User: A tryptophan on one of the target's helices lies in the middle of this site. The target is a cystatin domain-containing protein from Fagaceae, and the binder is a 65-residue minibinder.

Target sequence: MKALNCFYLLSLLTLSLYATAMGGTGVFLDKGGWQPIRDVKDPFIQTLGWISVTQHNKRTGPPLSFVEVFKADIRKDKGTYYRVDLTAKDRLVSKKYQAIILELEEGLDLMSFTPLGR

Starting binder: QRIPRKIARAFIKAWEASGDLEKYNQIDEVYVKAPEDKEEEILEKFFEALITGGGSFEDVLKEFQ

Structure prediction before any mutation:
Amino acid sequence: MKALNCFYLLSLLTLSLYATAMGGTGVFLDKGGWQPIRDVKDPFIQTLGWISVTQHNKRTGPPLSFVEVFKADIRKDKGTYYRVDLTAKDRLVSKKYQAIILELEEGLDLMSFTPLGR
Amino acid sequence: QRIPRKIARAFIKAWEASGDLEKYNQIDEVYVKAPEDKEEEILEKFFEALITGGGSFEDVLKEFQ
């Protein structure tokens, strides 16, 4: 947990500092716009997808099976918001969803989980 | 509700080590049915088992069935 934990805290801090530095221009972050995340396959981004599906499954049915996150965006606004587009199977049918997750000091909160249009 | 940071960190490490989607979906099946006061314990045990490897994951599955 030790070295990996520090590495991922640095990665999260770097992502936050990147978003904050972009906000220094006044174009991107001070107005609450979403910015694309390039490395969608980053384990942290995939974690957000799996957590979103798992939390959804705990609240509702029928249960979904997480497949992948294929698009993600970040927004800073009193904490860090992530917007992830993910594929999950409803029984045997792959469907797409969008989740919004808020990252705070205390942890991660699923704010919304909605079907994407077809 | 809120996923603690230590659980999120364990997920990331397990994903790097394995990335086995089938096992992650098996974890979800157990977690969804778990009582609220066991949720964190369940996630922590499963993700540590994924990191450990060998038969550890199957042993944890038996514990919660």

How does the binder sit?

Advisor: Its first two helices lie against that tryptophan, target W50, and its neighbours, while its N-terminal loop runs beside target E106 to D109. Every structure and outcome here comes from prediction, with nothing measured in a lab. Each trial mutates the current lead, initially the starting binder.

User: Binder E39, in the third helix, forms a salt bridge with target K58. Suppose E39A were present. Would predicted binding be poorer?

Advisor: No, about as good as before, and the lead is unchanged. Alanine makes no steady target contact, so the salt bridge appears dispensable, perhaps because water competes for such exposed charges.

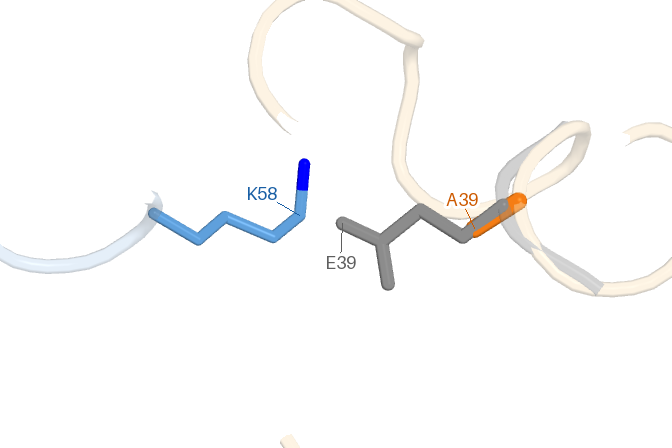
E39A near target K58, with the old side chain gray, the new one orange and target residues blue, as in all the close-ups. The close-ups each come from a single predicted structure, whose polar contacts are dashed; some don't hold up in repeat predictions, and the text doesn't count them.

User: Y24, in the second helix, rests against target W50 and hydrogen bonds to it through the backbone. Would Y24L disrupt binding?

Advisor: No, it enhances predicted binding and joins the current lead. Leucine still touches W50, although that hydrogen bond disappears, as does one from binder V32 to target K58. The contacts don't explain the gain, but a smaller hydrophobic side chain may fit the tryptophan more comfortably.

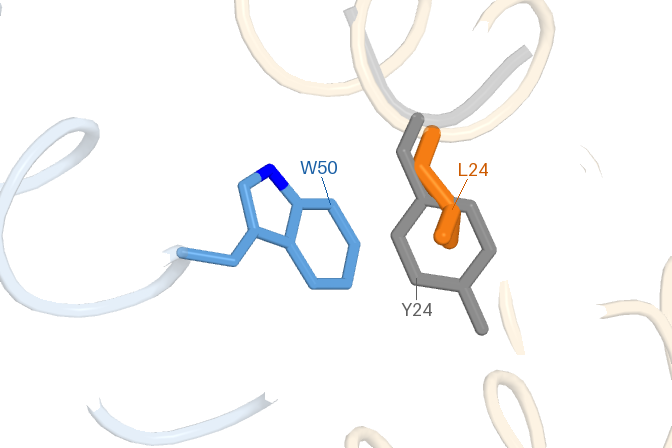
Y24L beside target W50.

User: I3, in the opening loop, touches target I51 and Q55 and pairs backbones with L108. V32, in the second helix, touches target N57. Does I3Q/V32T improve on the current lead?

Advisor: No, predicted binding declines sharply, and the binder has no reliable placement. Both mutations make a hydrophobic side chain polar. Loosening the loop from target I51 is a plausible cause, but neither mutation can be singled out.

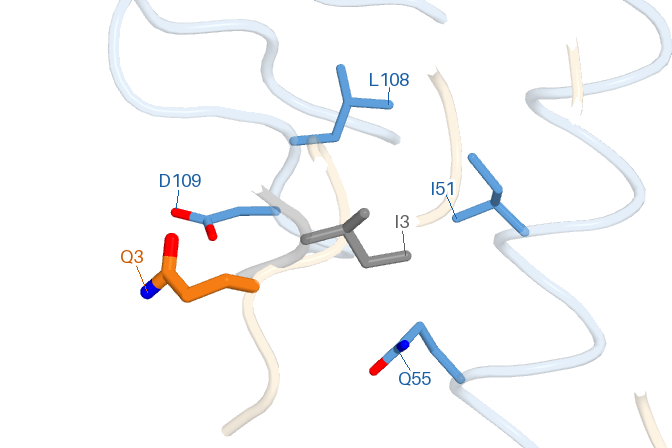
I3Q laid onto the earlier pose, near target I51, Q55, L108 and D109.

User: D28, in the second helix, hydrogen bonds to target T54 and N57. Is D28K expected to enhance affinity, reduce it or be neutral?

Advisor: It greatly reduces predicted affinity, leaving no trustworthy model of the complex. Lysine reverses the charge and is much longer, so it probably cannot fit where aspartate meets the target helix.

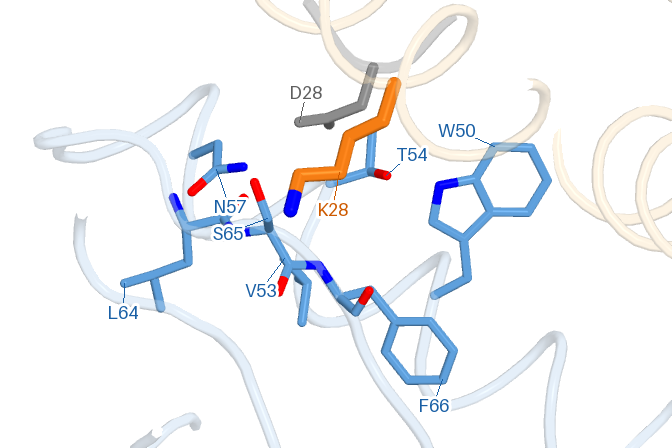
D28K laid onto the earlier pose, among target residues including W50, T54, N57 and F66.

User: I12, in the first helix, lies against target F44 and T47. Would I12T make a poorer binder?

Advisor: Yes, a poorer one in the prediction. Threonine touches target P43 instead, and binder R5 loses its backbone hydrogen bond to target E106. The patch around F44 seems to need isoleucine's greater hydrophobic surface.

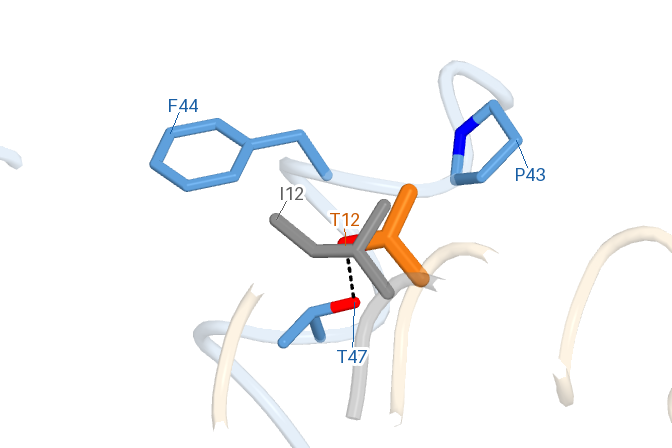
I12T with target P43, F44 and T47.

User: A34, in the loop after the second helix, hydrogen bonds to target K58 through its backbone. Would A34W disrupt binding?

Advisor: Yes, modelled binding is badly disrupted. Tryptophan finds no steady partner, and binder Y31 also loses its backbone bond to K58. A new hydrogen bond from binder N25 to target W50 does not make up for it. The bulky ring may shift the end of the helix.

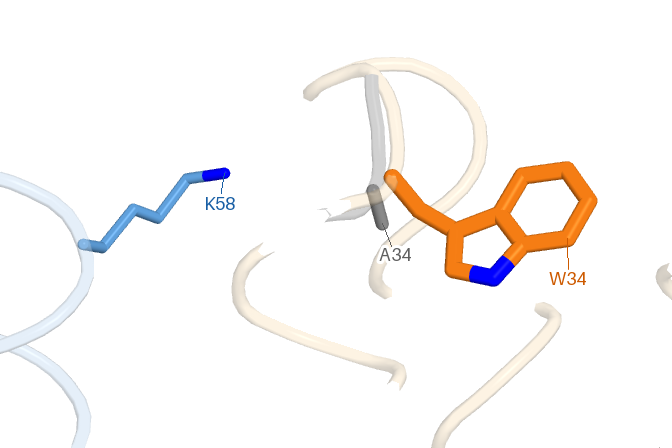
A34W near target K58.

User: R2, in the opening loop, forms salt bridges with target E106 and D109, and E39 pairs with target K58. Is R2S/E39Y an improvement on the current lead?

Advisor: No, predicted binding falls steeply, with no dependable pose. Since E39A is tolerated, suspicion falls on losing the arginine. However, tyrosine is much bulkier than alanine and could do its own harm.

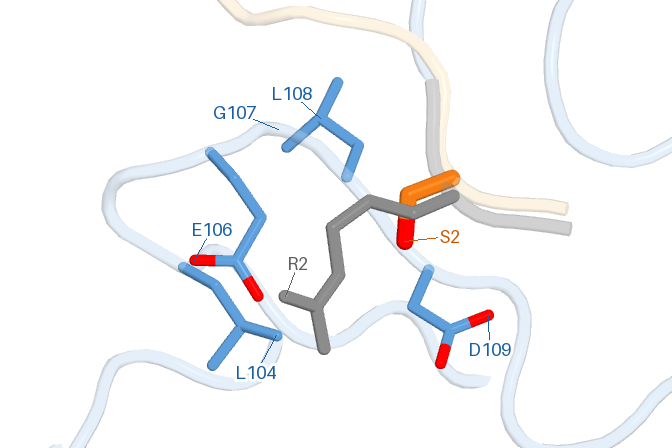
R2S near target E106, L108 and D109.

User: R2Q changes that same partner of target E106 and D109 on its own. How would you categorise it?

Advisor: Affinity-reducing, by prediction. Glutamine touches target L108 and D109 but cannot form the salt bridges, and binder F11 loses contact with target I51. This suggests that the acidic pair wants a positive charge.

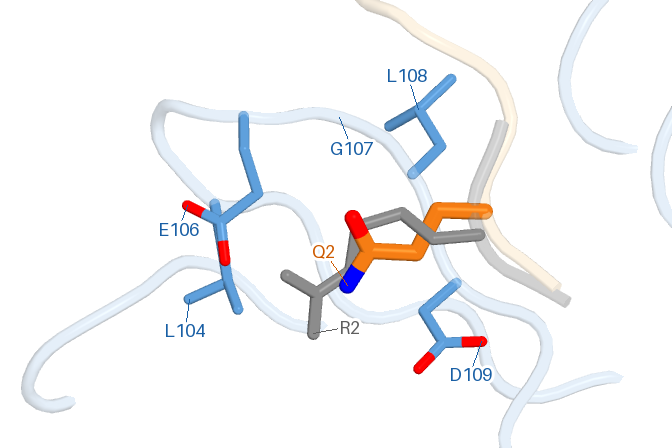
R2Q near target E106, L108 and D109.

User: N25, in the second helix, hydrogen bonds to the backbone of target F66. Suppose it became threonine, N25T. Would binding be poorer?

Advisor: Yes, it is predicted to be far poorer, and the binder's position becomes uncertain. Asparagine's amide suits the exposed backbone of a strand. Threonine probably cannot reach as far, and its branched shape is awkward in a helix.

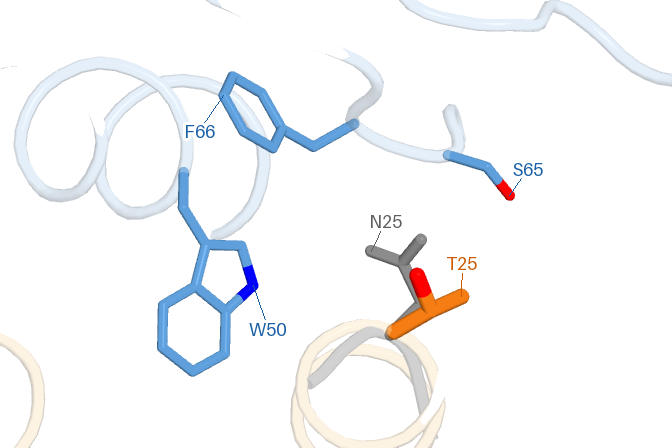
N25T laid onto the earlier pose, near target W50, S65 and F66.

User: F11, in the first helix, sits against target W50 and I51. Would F11W disrupt binding?

Advisor: Yes, computed binding weakens. Tryptophan keeps those partners, but binder I27 loses touch with W50. The larger ring may crowd the packing around it.

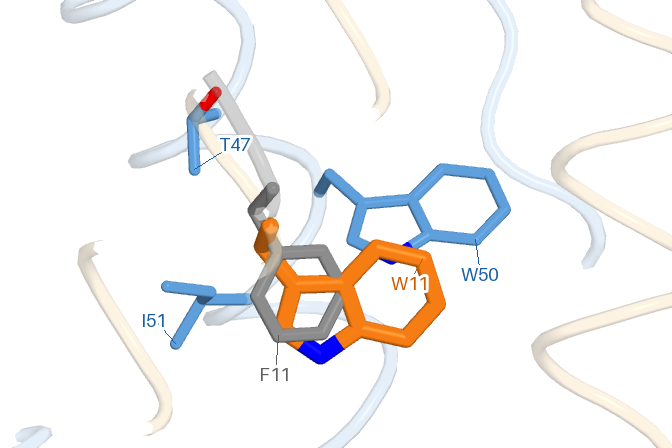
F11W with target T47, W50 and I51, the old binder laid onto the new pose.

User: A8, in the first helix, touches target L108. Does A8N bind better than the current lead?

Advisor: No, predicted binding declines. Asparagine keeps L108, reaches target F44 and hydrogen bonds to target T47, and other contacts appear elsewhere. Yet binder I12 loses T47, and binder R5 loses its backbone bond to target E106. A larger polar group probably disturbs this snug, largely hydrophobic spot.

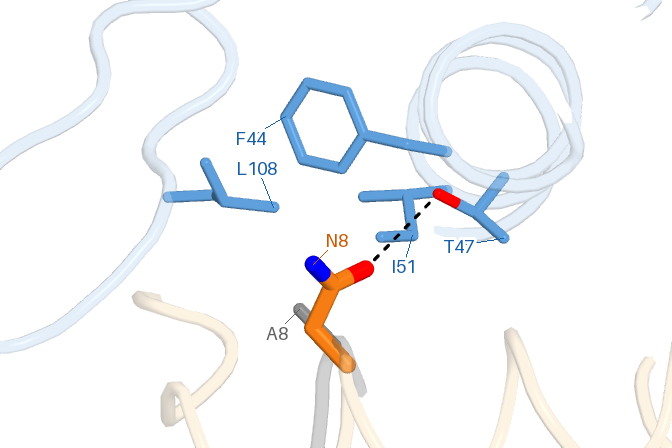
A8N among target F44, T47, I51 and L108, the old binder laid onto the new pose.

User: E16, late in the first helix, touches target P43. Which category does E16P fall into?

Advisor: It is predicted to reduce affinity. Proline has no lasting target contact, and binder L21 loses target F66, though binder L43 gains target W50. Proline lacks the backbone NH that a helix uses, so local distortion is a likely cause.

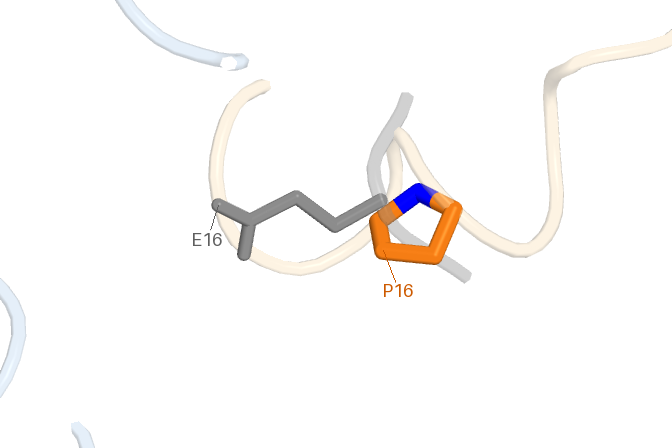
E16P, the old binder laid onto the new pose, with no target residue close enough to draw.

User: Take F11 again, against target W50 and I51. Would F11Y give a poorer binder?

Advisor: Yes, the prediction is poorer. Tyrosine keeps those contacts and adds target T54, but binder I27 again loses W50. With tryptophan faring worse too, the space seems to suit phenylalanine better than a larger, more polar ring.

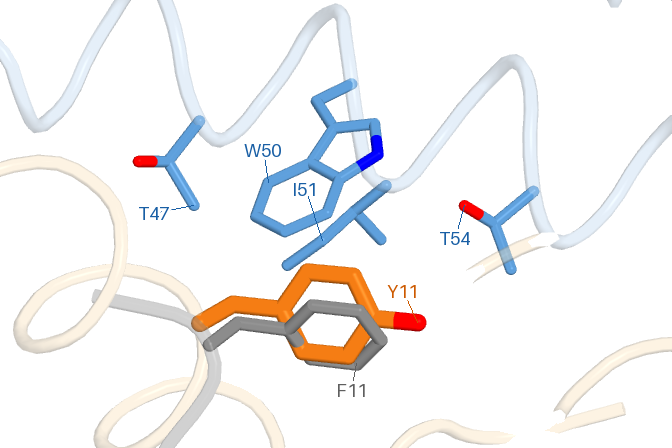
F11Y with target T47, W50, I51 and T54.

User: R5, in the first helix, touches target E105 and pairs backbones with E106. L21, in the second, touches target F66 and V67. Would R5A/L21V disrupt binding?

Advisor: No, it greatly enhances predicted binding, and both mutations enter the current lead. Alanine keeps the backbone bond to E106, and valine keeps F66. The contacts with E105 and V67 go, as do binder I27's with target W50 and binder Y31's backbone bond to target K58.

These losses don't explain the gain, and they show that losing I27's contact is not always costly. Smaller side chains may let the helices settle better, but the credit cannot be divided between the mutations.

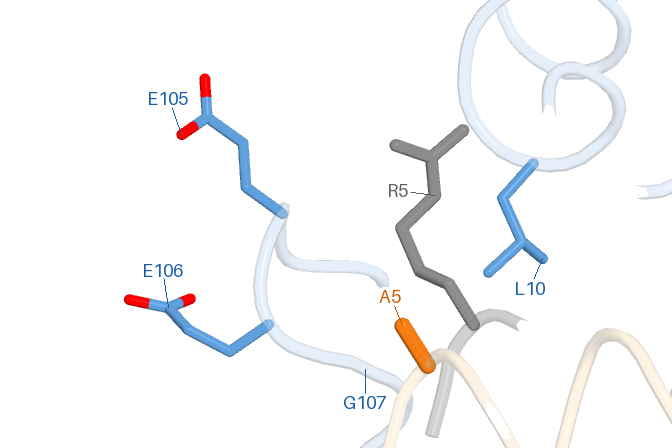
R5A near target L10, E105, E106 and G107, the old binder laid onto the new pose.

User: In this lead, A14 in the first helix touches target W50. Does A14G improve binding?

Advisor: No, modelled binding drops sharply. Glycine has no steady contact, and neighbouring binder W15 loses W50 as well. Removing the methyl group probably leaves a gap and makes the helix more flexible.

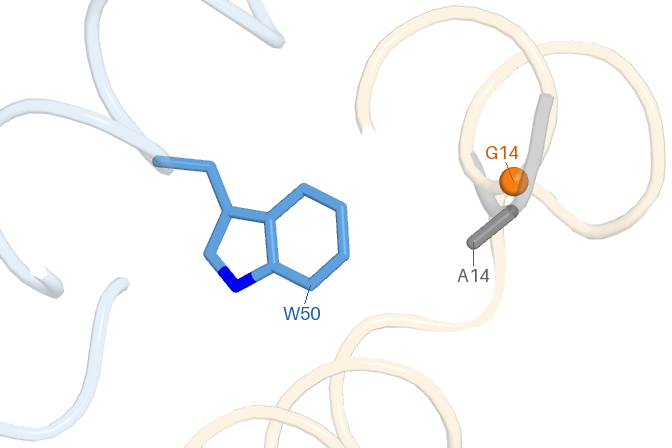
A14G beside target W50.

User: D28 still hydrogen bonds to target T54 and N57. Is D28S enhancing, reducing or neutral?

Advisor: Affinity-enhancing in the prediction, so it is carried forward. Serine keeps T54 and trades the bond with N57 for one with target W50. Binder L24 gains a backbone bond to W50, and binder N25 now rests against target F66. Taken with D28K, this suggests the position suits a short hydrogen-bonding side chain and needs no charge.

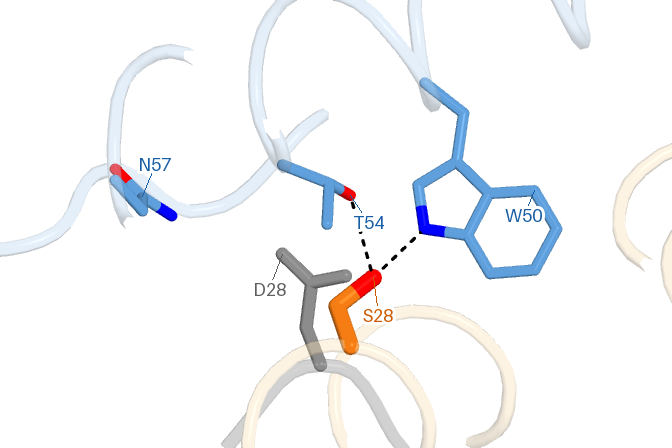
D28S with target W50, T54 and N57.

User: Which design is best overall, and what does this target want?

Advisor: The best carries R5A/L21V/Y24L/D28S. It is predicted to bind far better than the start, with a confidently modelled interface.

Final binder: QRIPAKIARAFIKAWEASGDVEKLNQISEVYVKAPEDKEEEILEKFFEALITGGGSFEDVLKEFQ

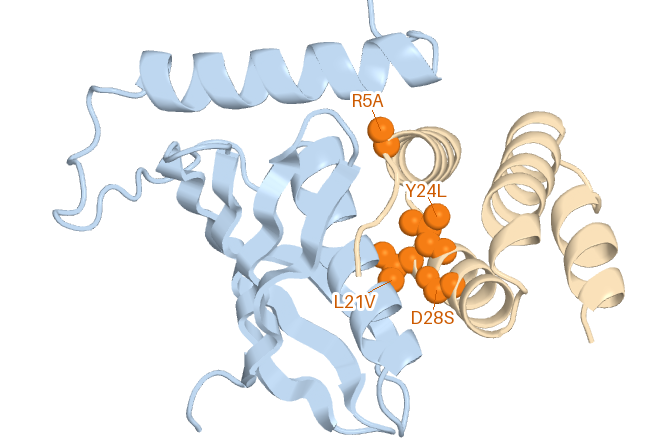
The final complex, with the target pale blue, the binder pale orange and side chains that differ from the start as orange spheres.

The predictions favor close, uncrowded packing around target W50, from binder F11, A14, W15 and L24. Phenylalanine suits position 11, leucine suits 24, and even the methyl group at 14 seems to matter. Along the same target helix, they favor hydrophobic isoleucine at binder position 12, against target F44 and T47. Position 8 does better with alanine than asparagine against target L108.

The favored polar contacts are specific: binder S28 with target W50 and T54, binder N25 with the backbone of target F66, and positively charged binder R2 with target E106 and D109. Binder I3 and A5 pair backbones with target L108 and E106, while binder V21 touches F66, though mutations at these positions appear only in pairs. Binder E39's salt bridge looks optional.

The predictions argue against larger rings at binder position 11, tryptophan at 34, lysine at 28, threonine at 12 or 25, glycine at 14, proline at 16 and a neutral residue at 2. On this target, they favor a close fit over extra bulk or added contacts.